A tryptophan sits near the end of a helix in our target, the type I-E CRISPR-associated protein Cse2/CasB from Acetobacteraceae. With a tyrosine and two valines on the preceding turns, it forms a hydrophobic strip bordered by charged side chains.

The target sequence is: MSGHHAGIVASKARSWWRALQPDPARGEPGDRAALAKLRRCGSVIDVLFEPAAQSLARSCGARGDDELARIALVAGVLAHVRADRSGLRVARQIGPVDATDGATALCKPVRFRRLLDMAEFDDCLRGFRRLVALADAEMNVRDLAESVFLWPRPDGRDSAAADRVRVRWVYEYWNAGEPEGDMPSDQVHDSVEELQS

Our starting design, an 89-residue minibinder, is: MSERAAERLVRIFRELKEEPPLPGESLKDFFFRKLFRALMRAMEEGDEEGLRDLIKVARVLERVPESEFREALEELERAVERRLRELRR

Modelled complex:
């Protein structure tokens, strides 16, 4: 459930985010007032009361309080993104280009570990906004939305989806300097033998 | 694969056999939840080689579809046990 729905949320969030952005080439002013209000919200609850966040929740077909909070979190984080970097996943963007030297990372390993430890909604809101700022407000909007939606583990609850997204970020982070799309085979036998390095 | 990484994987295999999954949790999700915990422990302990080895495991197994995942895990377990025997000479 969670992974499939998160993809739908990510797609809706990207469209929603784009509609809020000014587009001078098309003469579209966006919605600067909505963005300003979202950016000033200090908590997920505050975000949830904003009409723009409620609009996103409706378009996603939010089911229950947990999903509403997750979508509000997404809205609050994406409001700080000013440019979509669709060709590069977020964890790759922030990871070291030289895996043997953590100093080459936009988000240094100590800070990355703190990001992985964030569990509560308002901590996630603050932490992901800081990550966006570190990246000069340019990030893959779809990937960020999907990741942020899955990230919270409120009240210390175990979540397979939250753990899986973190594992994905760990391997993308430490492979930031590697070419993408070289995952060749679904053949288990050959792949398992490769693990014997 | 380092000895510490192999030992971490053996712990995961044991936990998968001894603990119930979360409600509705597939075997693949259960494994990756345990793998995440192992990655965090490796990072806390400064086990850089173990971390790299576990990341390789994650990359391989993420691509395995659910229907084939049990077989993949059994193959991995056999390979890990063989590797541990080789390293403990």

The binder's second and third helices lie along that strip, target V167, V170, Y171 and W174, while its fourth meets the target's C-terminal helix. All structures and binding effects here are computed, and none has been tested experimentally. Each trial alters the parent sequence, meaning the best design so far.

Suppose I claim that F36L, E75L and A79V together would impair recognition of the target. True? Not true; predicted recognition improves. Binder L36 keeps the phenylalanine's contacts with target D163, R166 and V167. L75 gives up a hydrogen bond to target H189 but still rests against H189 and V192, and both L75 and V79 reach target E193. Added nonpolar packing may outweigh the salt bridges that binder R37 loses, though we cannot credit any one substitution. All three enter the parent sequence.

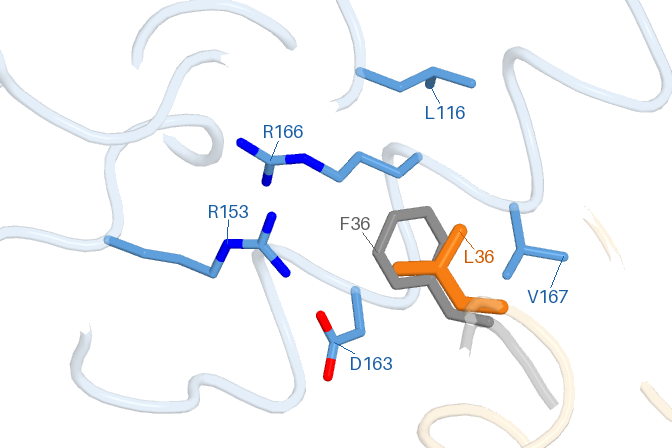
F36L beside target D163, R166 and V167, with the old side chain gray, the new one orange and target residues blue. Throughout, dashed lines are the polar contacts of just the one model drawn; the text goes by what most predictions agree on, which may be fewer bonds.

How is the thermodynamic favourability of binding affected by P65L? It is predicted to fall sharply. The binder's loop proline lies against target D182, and with leucine no reliable bound arrangement emerges. Proline restricts the backbone, so it may hold this loop in shape. We keep it.

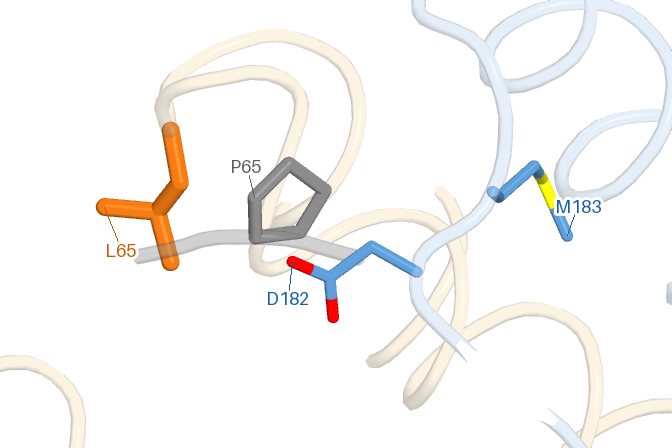
P65L laid onto the earlier design's pose, near target D182 and M183.

What happens to binding when the binder carries R83F? We expect it to deteriorate. Arginine touches target Q196 and hydrogen-bonds to its backbone, whereas phenylalanine has no side-chain donor and only grazes that residue. R83 stays.

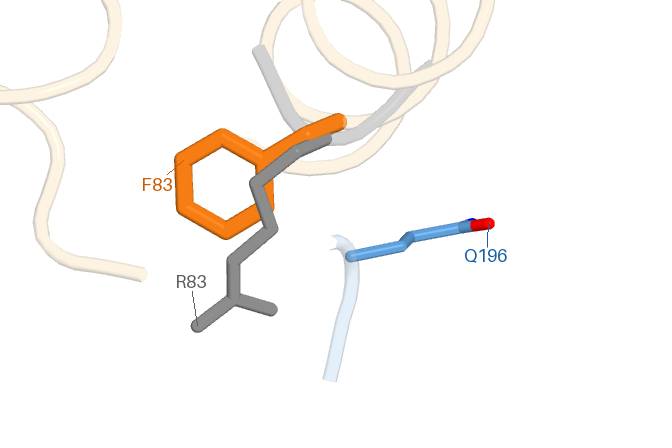
R83F beside target Q196.

M43V would impair recognition: is that true? Yes, and severely, the prediction says. Binder M43 nestles against target F112, R113 and L116, but the valine variant cannot be placed with confidence. A short, branched side chain probably cannot match methionine's flexible reach.

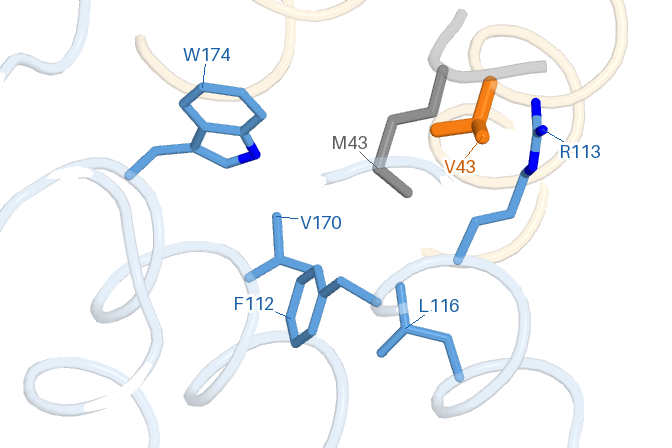
M43V among target F112, R113 and L116.

Does L36H make binding more favourable or less? Computed favourability goes down. Leucine touches target D163, R166 and V167, while histidine keeps only V167. Binder M40 and M43 pick up contacts, but the polar ring seems a poorer match for this spot.

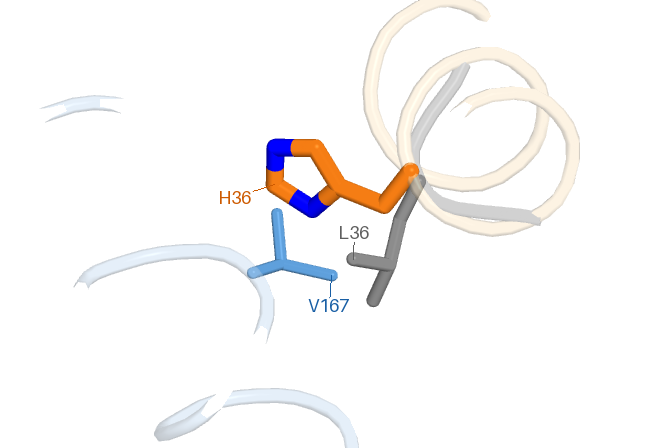
L36H near target V167, with the old binder laid onto the new pose.

What becomes of binding with M43R? It is predicted to deteriorate greatly. Methionine's fit against target F112, R113 and L116 gives way to a complex too uncertain to interpret. Arginine has the length that valine lacks, but brings positive charge toward R113, so the position probably needs both reach and nonpolar character.

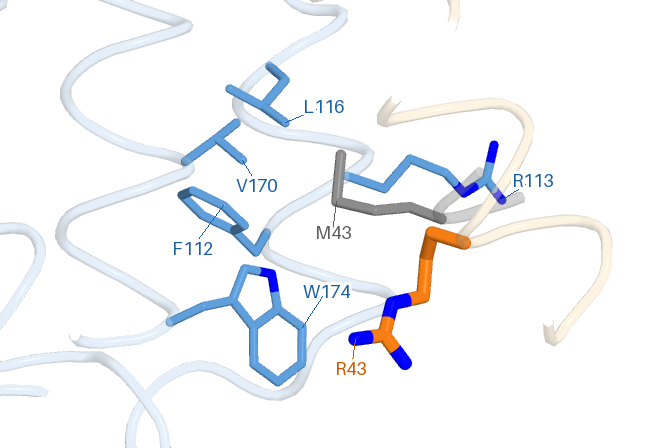
M43R among target F112, R113 and L116.

Would you agree that R83M impairs recognition? In the model, it does. Methionine preserves the packing against target Q196, yet loses the hydrogen bond to its backbone. Both replacements thus suggest that this bond matters, although both also cost binder R59 its contacts with target A176.

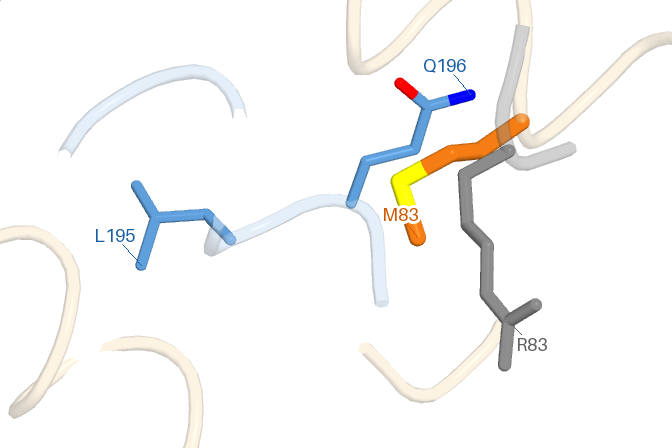
R83M beside target L195 and Q196.

How does the favourability of binding respond to L61Y? It is predicted to go up. Leucine, on the binder's third helix, hardly reaches target V192, whereas the larger ring settles against it, plausibly filling a gap. Elsewhere a few packing contacts disappear, while binder R37 regains a salt bridge with target D158 and binder E62 meets target Y171. Y61 joins the parent sequence.

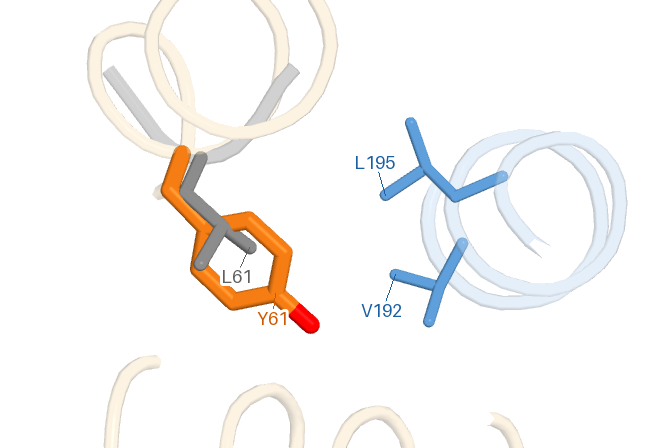
L61Y beside target V192 and L195.

What happens when the binder carries P65V? Modelled binding deteriorates badly. In place of a complex with proline against target D182, we again have no dependable structure. Two different nonpolar replacements now point to proline's backbone geometry as the likely requirement.

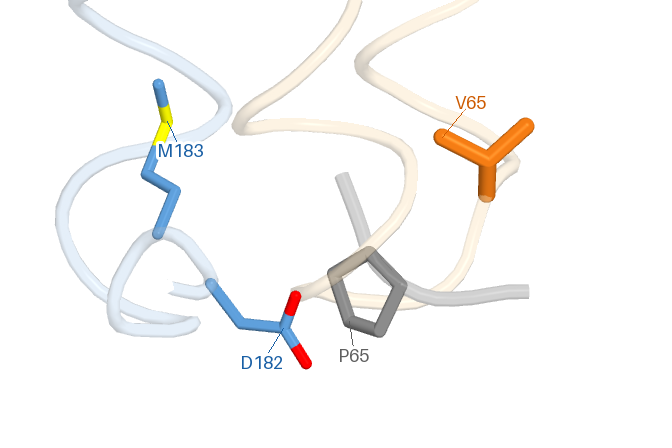
P65V laid onto the earlier design's pose, near target D182 and M183.

True or false: L36I would impair recognition? True, and the predicted loss is large. Isoleucine touches the same target residues as leucine, D163, R166 and V167, so the contacts do not explain it. Branching next to the backbone may suit this helical position poorly.

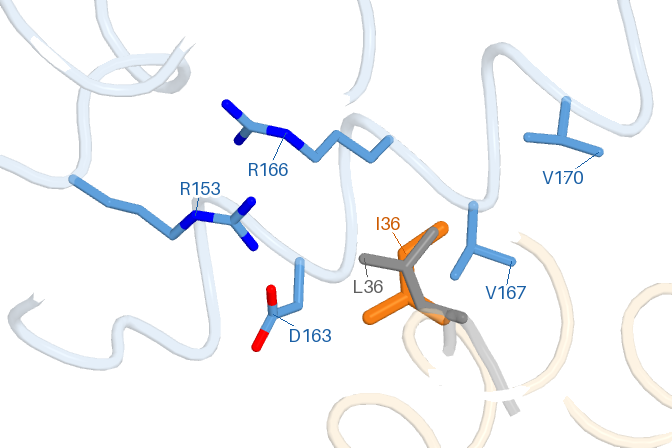
L36I among target D163, R166, V167 and V170.

How do A6L, D29E and E86R together affect the favourability of binding? The estimate drops steeply. Binder position 6 has no stable target contact in either form. Position 29 loses its salt bridge with target R164, and position 86 its hydrogen bond to target Q196. Either loss could matter, but this trial cannot apportion the blame.

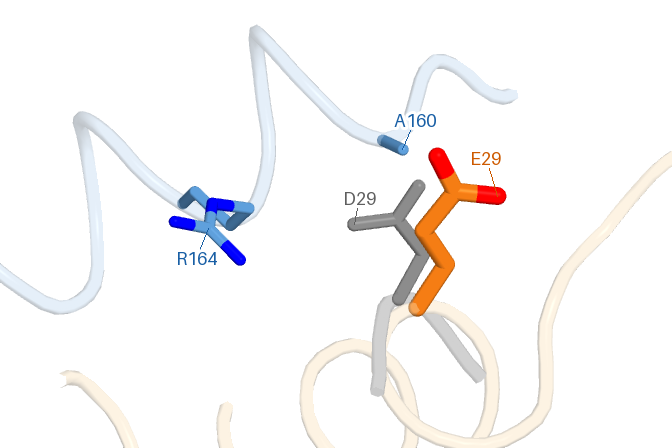
D29E, one of three substitutions, beside target A160 and R164.

And what happens with D29E alone? Binding is expected to deteriorate, though less drastically. Glutamate still lies against target A160 but misses the salt bridge with R164. The charge is unchanged, so the extra methylene probably misplaces the carboxylate. We keep aspartate.

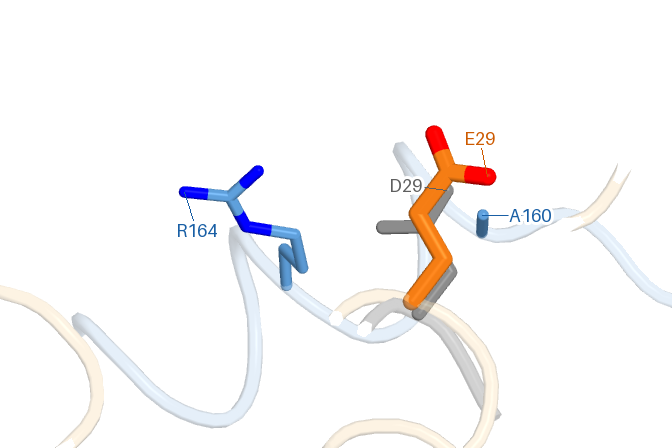
D29E beside target A160 and R164.

Is it true that L39Y would impair recognition? It is, by a wide computed margin. Leucine spans target V167 and V170, while tyrosine retains only V170. Binder F32 also loses target R164, and binder I55 loses target Y171, as though the bulky ring disturbs the surrounding fit.

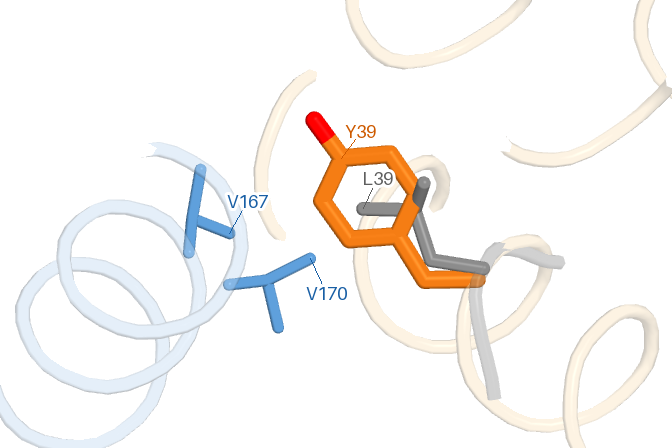
L39Y beside target V167 and V170.

What does V79S do to the favourability of binding? It is essentially unaffected in the prediction. Serine keeps valine's contact with target Q196 and drops the one with E193, which suggests that the latter contributes little. With no clear gain, the parent sequence retains valine.

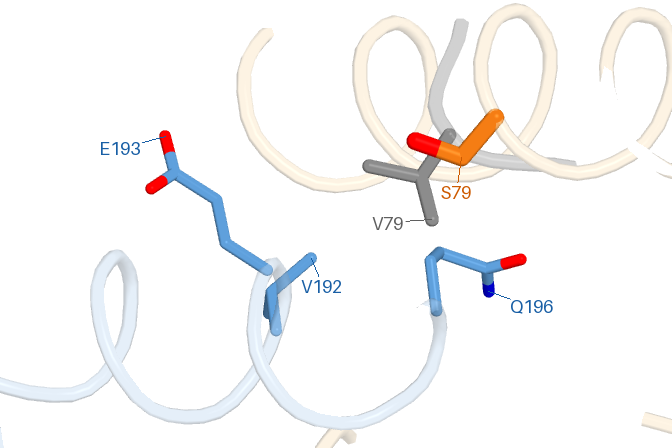
V79S near target V192, E193 and Q196.

How does binding fare when the binder carries L36R, L39I and L75S? It is predicted to deteriorate severely, and no trustworthy complex emerges. Binder L36 and L39 ordinarily cover target V167, and L75 covers target H189 and V192. Positive charge near target R166, altered branching and lost nonpolar surface could each contribute.

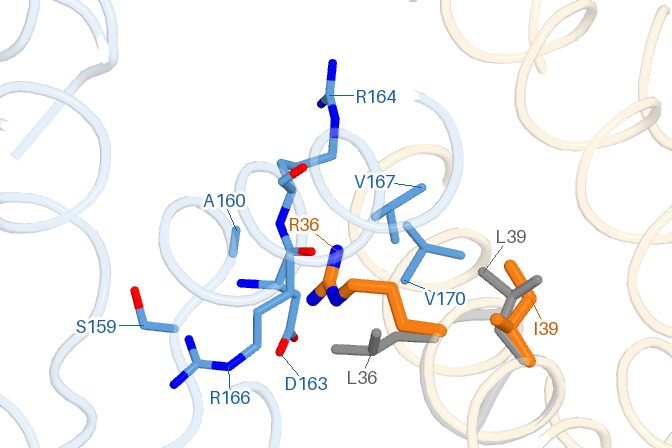
L36R and L39I laid onto the earlier design's pose, near target D163, R166, V167 and V170.

Suppose I say that I55A would impair recognition. True? Not true; predicted recognition improves greatly. Isoleucine contacts target V170, Y171 and W174, whereas alanine touches only Y171, and binder R59 now reaches target G177. The contacts alone do not explain so large a gain, but a small, helix-friendly side chain may relieve crowding against the aromatic rings. A55 enters the parent sequence.

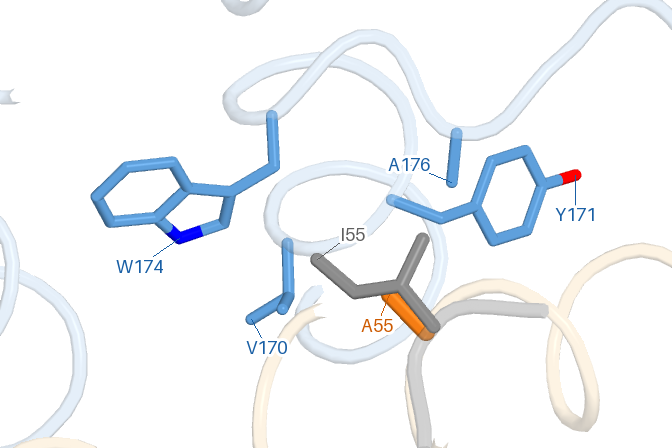
I55A beside target V170, Y171 and W174.

How is the favourability of binding affected by R33K, A55F and R83N? It goes far down in the calculation. In the parent sequence, R33 touches target D163, A55 meets target Y171 and R83 only brushes target Q196; the variant has no convincing placement. Renewed crowding at position 55 would fit the previous trial, but the other two substitutions may share the blame.

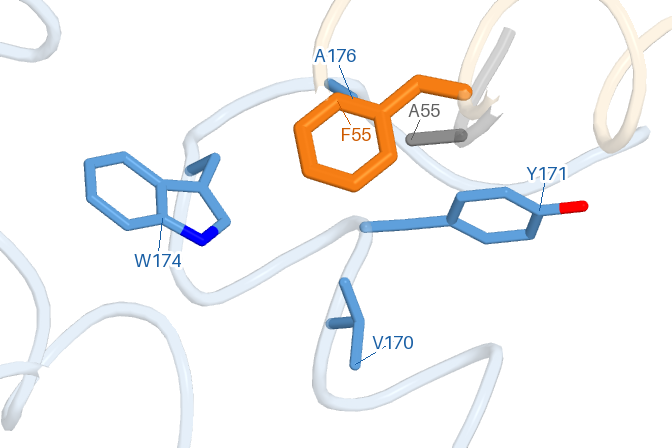
A55F beside target V170, Y171 and W174.

The best design overall therefore carries F36L, I55A, L61Y, E75L and A79V. Its interface is modelled with confidence, and it is predicted to bind far better than the starting design.

Its sequence is: MSERAAERLVRIFRELKEEPPLPGESLKDFFFRKLLRALMRAMEEGDEEGLRDLAKVARVYERVPESEFREALELLERVVERRLRELRR

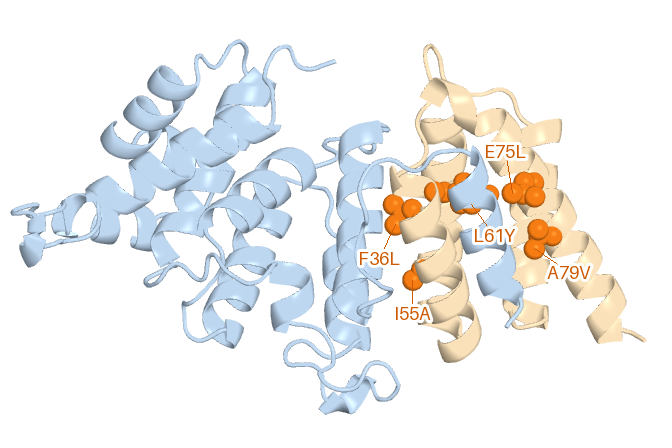
The whole final complex, with the target pale blue, the binder pale orange and side chains that differ from the start as orange spheres.

So what does this target want from a binder? On the binder's second helix, the predictions favour closely fitted nonpolar side chains: leucines at 36 and 39 over the target's valines, and methionine at 43 against target R113 and L116. Aspartate at 29 supplies the salt bridge to target R164. On the third helix, they favour a small alanine at 55 facing target Y171, and a larger tyrosine at 61 reaching target V192.

They also favour keeping binder P65 and R83. Leucine at 75 fits the target's C-terminal helix, although its benefit is never isolated, and position 79 accepts valine or serine. They argue against polar side chains or branching near the backbone at 36 and 43, a longer acid at 29, an aromatic ring at 39 and, probably, bulk at 55.